Researcher: The target is Holin, with this sequence: MDEFNPGGGTLGAIGAAITAFIGGFFWLRKTLASTAADVAGDRAEVNMIQVLQEENARLRERLTAVEQERNEQFKQIADLSAQLQIIQDKVQTLTTTNQQLSEEVQRLRAAVERTS

The starting minibinder is: MSKEELEELKKEAVKAEEKIAKRIEQLKDIAELIIYAGGLLELAQRIFNGEIEPPSEEYKIALADELAKVIQEIIEKLKEVV

This is the structural model for those sequences.
């Protein structure tokens, strides 16, 4: 009895990567803040923030595309599962009906042979 | 019923039995494809649920495509059942 959870595995890993990226930026900023090169550090920090913001936006765009692709694939698999179940039911019915017909034909043949 | 009518009925019964037997074999072949499709479906569901790591992202798409092809083959074979 499996509960489907499409949002837990792969998307959690991507979210963790984004969080680690942001956390790494704050750690780096803290480490560099104590030096006499504060003016040069401020300009480098602004450039780093812009790079991180652009990367974050790109990662978010990729996350959205991955989620959309996964949802489409899941819907396709669910559609195929439903089709297969209908086919299984139909084949079982045809097999049962055909076996019953075979038995009736065999009884008819036996009856005809007795009258000959 | 004449002897000729009785013999004709016997021949028709034999032909019906042969047709029914062929239909049973066709349905058994289709059932084997259904079992294969069920295995592909189970694998696809486990991969998409994250329970099994696929060798590549393209493998997920190929697996879904193979499953769709097998189901279409089953549908075509069902149309051919006598």

Modeller: All structures and outcomes here are computed predictions, not measurements, and real binding may differ.

Researcher: Does pairing the binder swaps R23K and I74L favour or disfavour binding?

Modeller: It is predicted to do neither, so the starting design remains our reference, the best so far. R23 hydrogen-bonds to target N98, whereas lysine only grazes it. Leucine at 74 meets target I87 just as isoleucine does. Elsewhere, binder I24 picks up target N98 and binder I20 loses target V105, so gains and losses may balance.

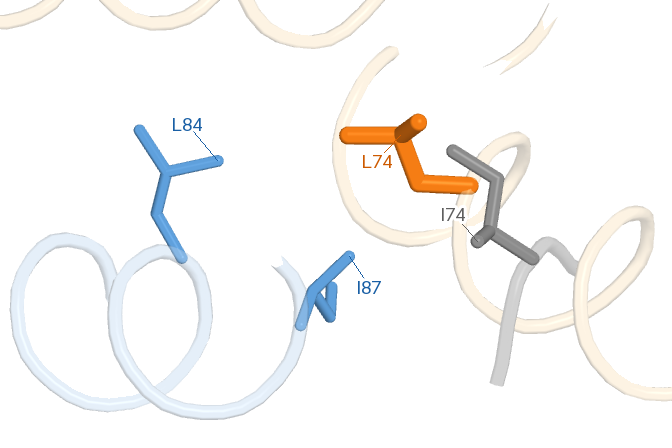
I74L beside target L84 and I87, with the old side chain gray, the new one orange and target residues blue. Here and below, any dashes link polar atoms that lie close in one sampled model; only those that persist from model to model count as bonds in the text.

Researcher: Following L67W and I74L, how does the binder compare with the reference?

Modeller: It is predicted to bind worse. In the reference, L67 rests on target L80 and I74 on target I87, but this design cannot be placed reliably. I suspect the bulky tryptophan, since I74L is tolerated alongside R23K, though neither swap appears alone.

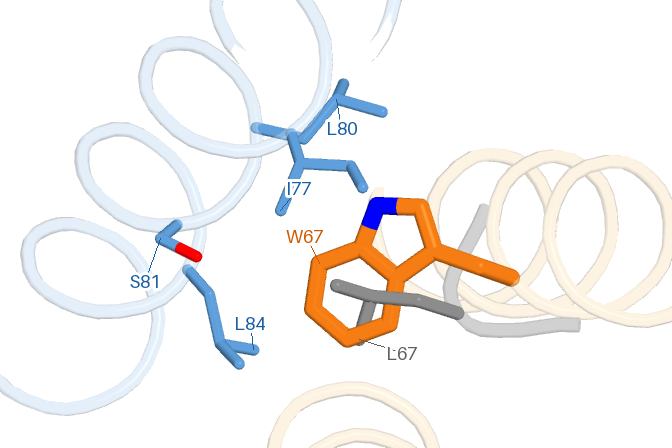
L67W with target I77, L80, S81 and L84.

Researcher: Does the design with E17M and F48Q hold on to the target more tightly?

Modeller: Seemingly not; its predicted grip loosens. E17 lies against target V105 and forms a salt bridge with target R109, while F48 covers target Q73 and I77. Methionine removes the charge and glutamine the aromatic ring. Either loss could matter, and the new complex is too uncertain to separate them.

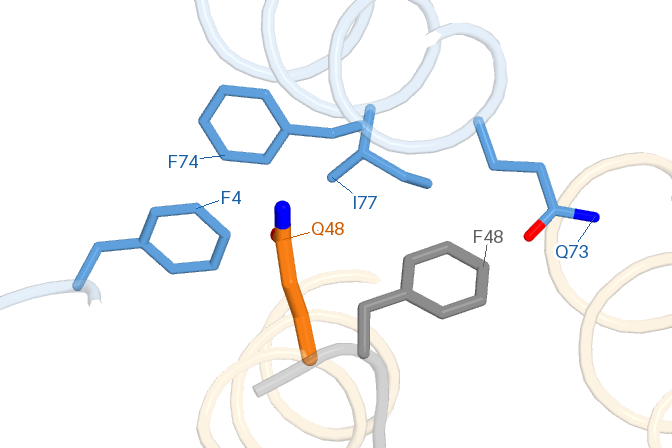
F48Q with target F4, Q73, F74 and I77, the variant overlaid on the reference's pose.

Researcher: Would L27Q hurt how this binder sticks to the target?

Modeller: Yes, it's predicted to hurt. L27, in the binder's first helix, makes a hydrophobic contact with target L94. Glutamine's long polar side chain may fit that spot poorly, though there is no dependable bound arrangement to confirm it.

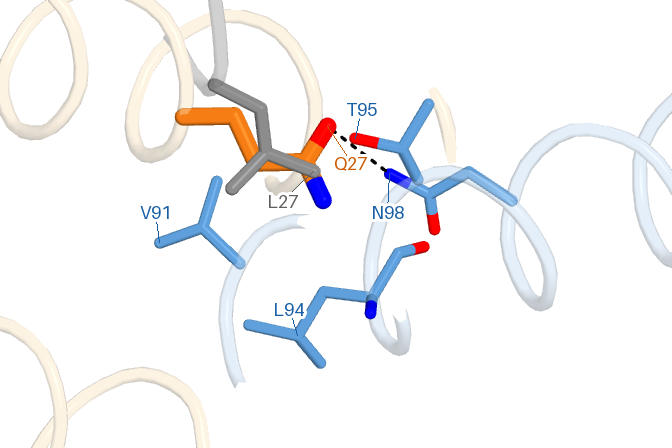
L27Q among target V91, L94, T95 and N98.

Researcher: Is the E17Y design worse at binding than the reference?

Modeller: Yes, it is predicted to be worse, and its position on the target becomes uncertain. Tyrosine cannot replace glutamate's salt bridge to target R109. Both designs that remove this charge fare worse, which suggests the pairing matters.

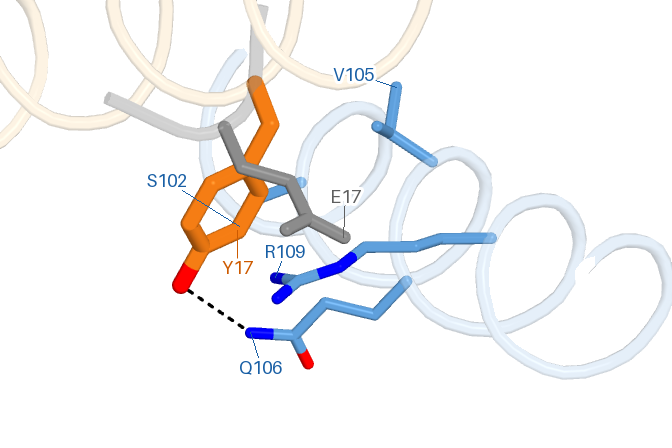
E17Y with target S102, V105, Q106 and R109.

Researcher: Does L27F favour or disfavour binding?

Modeller: It disfavours binding in the prediction. No clear binding mode emerges to show what replaces leucine's contact with target L94. Phenylalanine is hydrophobic too, so that property alone seems insufficient; its broad, rigid ring may be hard to accommodate.

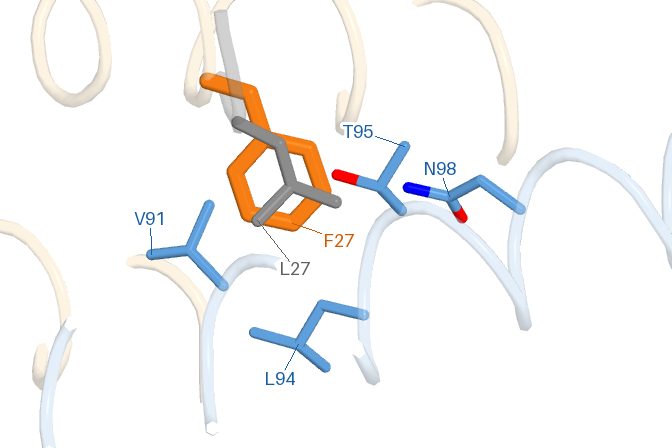
L27F among target V91, L94, T95 and N98.

Researcher: After A37Y, how does the binder compare with the reference?

Modeller: It is expected to bind worse. The small A37 sits directly against target L84, and tyrosine plausibly needs more room than the helices leave. That is an inference, as the design has no trustworthy placement.

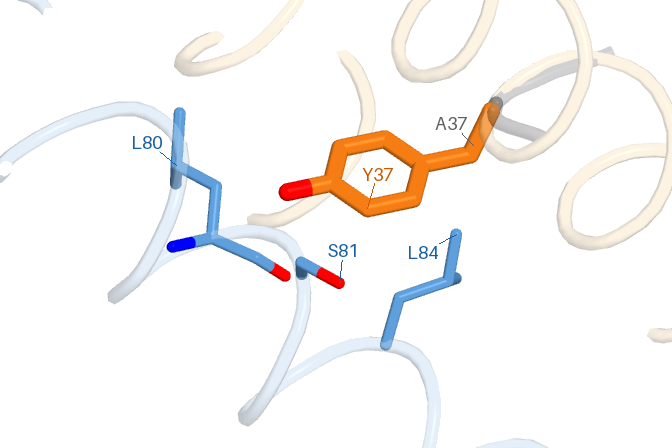
A37Y with target L80, S81 and L84, the variant overlaid on the reference's pose.

Researcher: Does the G38M design hold on more tightly?

Modeller: Seemingly not; its modelled grip stays similar. Glycine only skims target L84, and methionine reaches toward target L84 and Q88 without settling against either. The added length appears to bury little surface, and the starting design remains the reference.

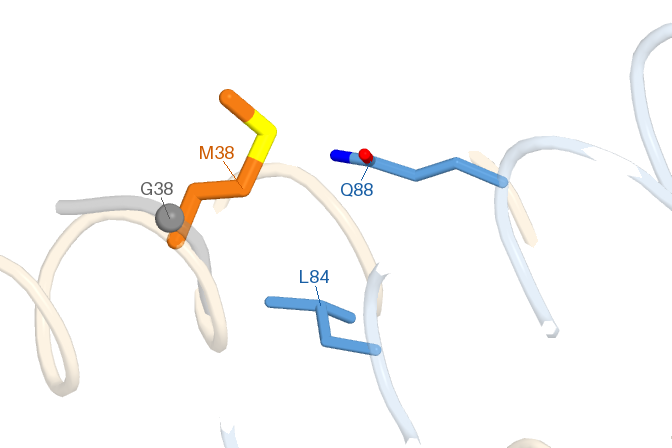
G38M near target L84 and Q88.

Researcher: Would A44V together with I75K hurt how the binder sticks?

Modeller: No, the prediction is that it helps, actually. In the first helix, A44 hardly reaches target I77, while the larger valine nestles against it. In the second, K75 keeps isoleucine's contact with target I87 and adds a hydrogen bond to target Q83. Lysine can do both because it has a hydrocarbon stem and a charged tip. Either swap could drive the gain, and both enter the new reference.

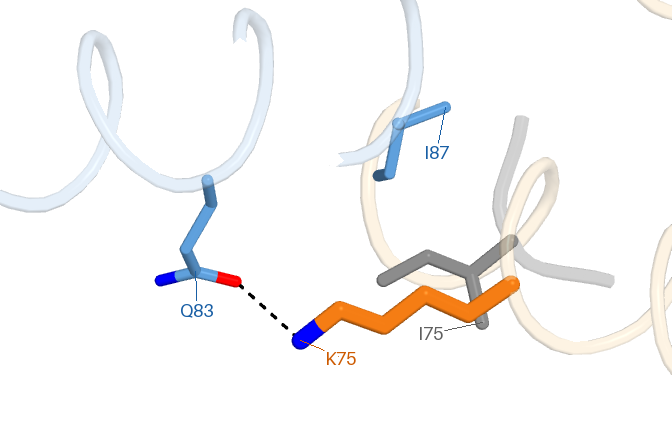
I75K with target Q83 and I87.

Researcher: Is the A13I design worse at binding than that reference?

Modeller: No, it is predicted to be better. Alanine just brushes target V105, whereas isoleucine fits against target L108, R109 and V112, probably filling space that a methyl group leaves empty. Nearby, binder K10 gains a hydrogen bond to target S116, while binder L6 comes off target V112. A13I is carried forward.

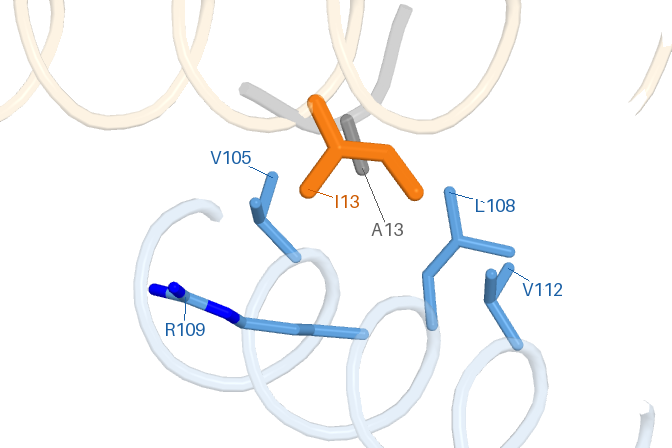
A13I with target V105, L108, R109 and V112.

Researcher: Do K60F and A64V together favour or disfavour binding?

Modeller: They favour predicted binding, and both join the reference. In the second helix, position 64 goes from a glancing contact with target L80 to resting against target Q76. K60 skims target Q73, and phenylalanine only skims target Q73 and I77. Binder L41 also gains contact with target L84. Valine's contact is the clearer, but this pair alone cannot assign the credit.

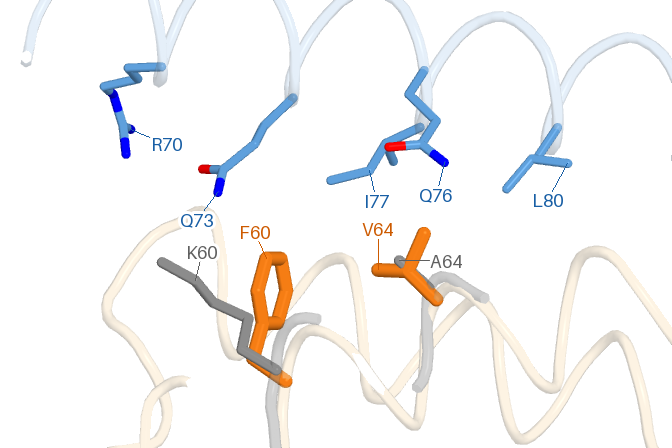
A64V and K60F with target R70, Q73, Q76, I77 and L80.

Researcher: Following F60I, how does the binder compare?

Modeller: It is predicted to bind worse than the reference, so F60 stays. Isoleucine loses the ring's light touch on target Q73 and I77 and finds no consistent partner. Binder V64 gains target I77, but binder I30 loses target V91. The ring's reach or shape seems useful, although such faint contacts don't fully explain the result.

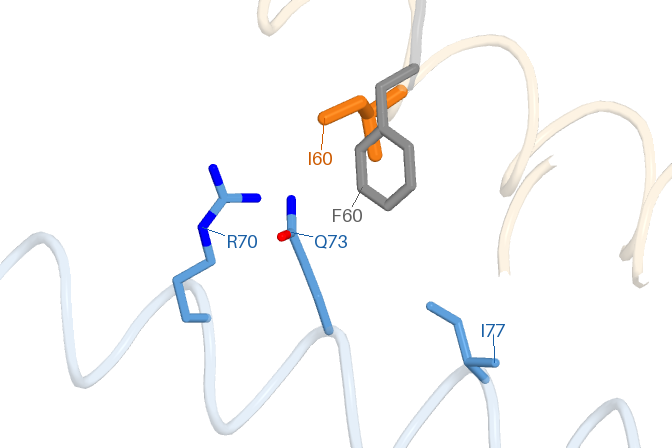
F60I near target R70, Q73 and I77.

Researcher: Does the L27T design hold on more tightly?

Modeller: Seemingly not; the computed grip is similar, and L27 stays. Threonine trades leucine's contact with target L94 for a hydrogen bond to target N98, while binder V81 picks up that leucine on the target. Binder L78 shifts from target V91 to I87, and binder E17 and R23 lose their close packing with target R109 and N98, respectively. A compact side chain may allow compensation that glutamine and phenylalanine do not, though those swaps sit in a different background.

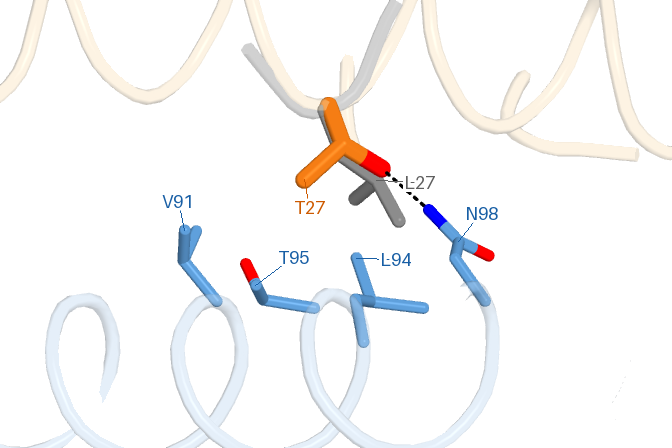
L27T among target V91, L94, T95 and N98.

Researcher: Would L6I with I24S hurt how the binder sticks?

Modeller: No, no real effect is predicted, and neither is kept. L6 leans on target S116, while isoleucine only grazes target V112, T115 and S116. I24 lies against target N98 and Q99, while serine scarcely reaches the former. Binder I20 gains a backbone hydrogen bond to target N98, and binder L27 meets target T95. These may offset the losses, which include binder K10's hydrogen bond to target S116.

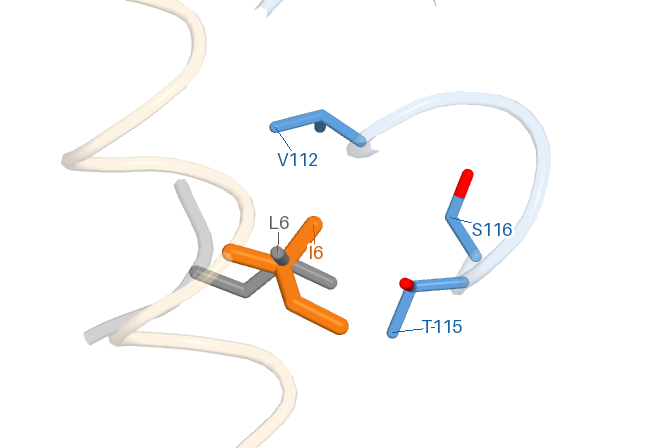
L6I near target V112, T115 and S116.

Researcher: Is the design with I24Q and I34F worse at binding than the reference?

Modeller: No, it is predicted to be equivalent, so the reference stands. Glutamine at 24, like serine, keeps only a faint contact with target N98. Phenylalanine at 34 retains target I87 and Q88 but exchanges target V91 for L84. With other contacts also coming and going, the interface seems rearranged without net benefit.

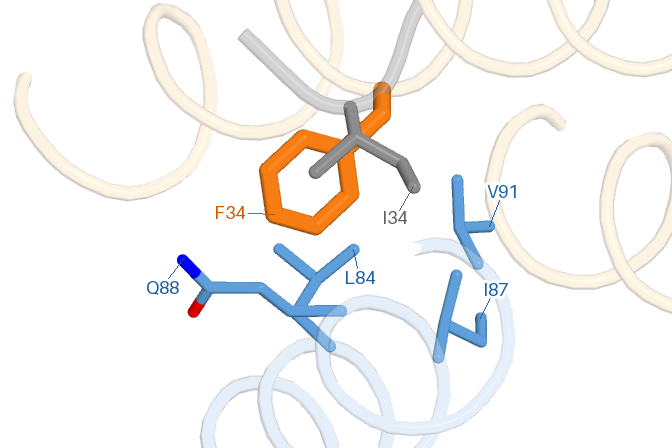
I34F with target L84, I87, Q88 and V91.

Researcher: Does A68Y favour or disfavour binding?

Modeller: Neither, by the prediction, so A68 stays. Alanine already touches target L80, and tyrosine does the same without finding another partner. There appears to be room for a ring here, unlike at binder position 37, but little reward for one.

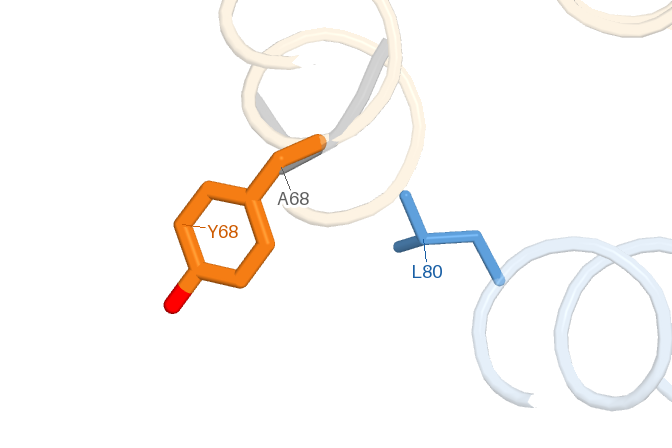
A68Y beside target L80.

Researcher: Which design is best overall?

Modeller: The one carrying A13I, A44V, K60F, A64V and I75K. It is predicted to bind far better than the start, with a confidently modelled interface. Its sequence is: MSKEELEELKKEIVKAEEKIAKRIEQLKDIAELIIYAGGLLELVQRIFNGEIEPPSEEYFIALVDELAKVIQEIKEKLKEVV

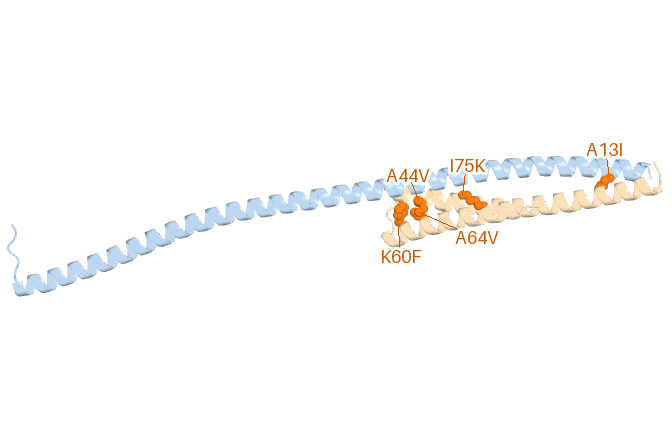
The whole final complex, with the target pale blue, the binder pale orange and side chains that differ from the start as orange spheres.

Researcher: What does this target want from a binder?

Modeller: The predictions favour a long, mostly hydrophobic face laid along the target's helix. At one end, binder I13 meets target L108 and V112, and binder I20 meets target L101 and V105. In the middle, binder L27, I34, L41, L67 and I71 follow the target's stripe from L94 to L80. At the other end, binder V44 and F48 share target I77.

They favour modest growth from alanine to a branched hydrophobic residue where contact is faint: isoleucine at binder position 13 and, each as part of a pair, valine at 44 and 64. At 60, phenylalanine is preferred to isoleucine. Polar groups suit places with a partner, as with binder E17 at target R109 and binder K75 at target Q83.

They argue against removing the binder's charge at 17, placing glutamine or phenylalanine at 27, and putting a large ring at 37 or, less certainly, 67. Extra bulk at 38 or 68 is tolerated but brings no predicted gain, so a larger side chain looks most useful where it can settle against more of the target.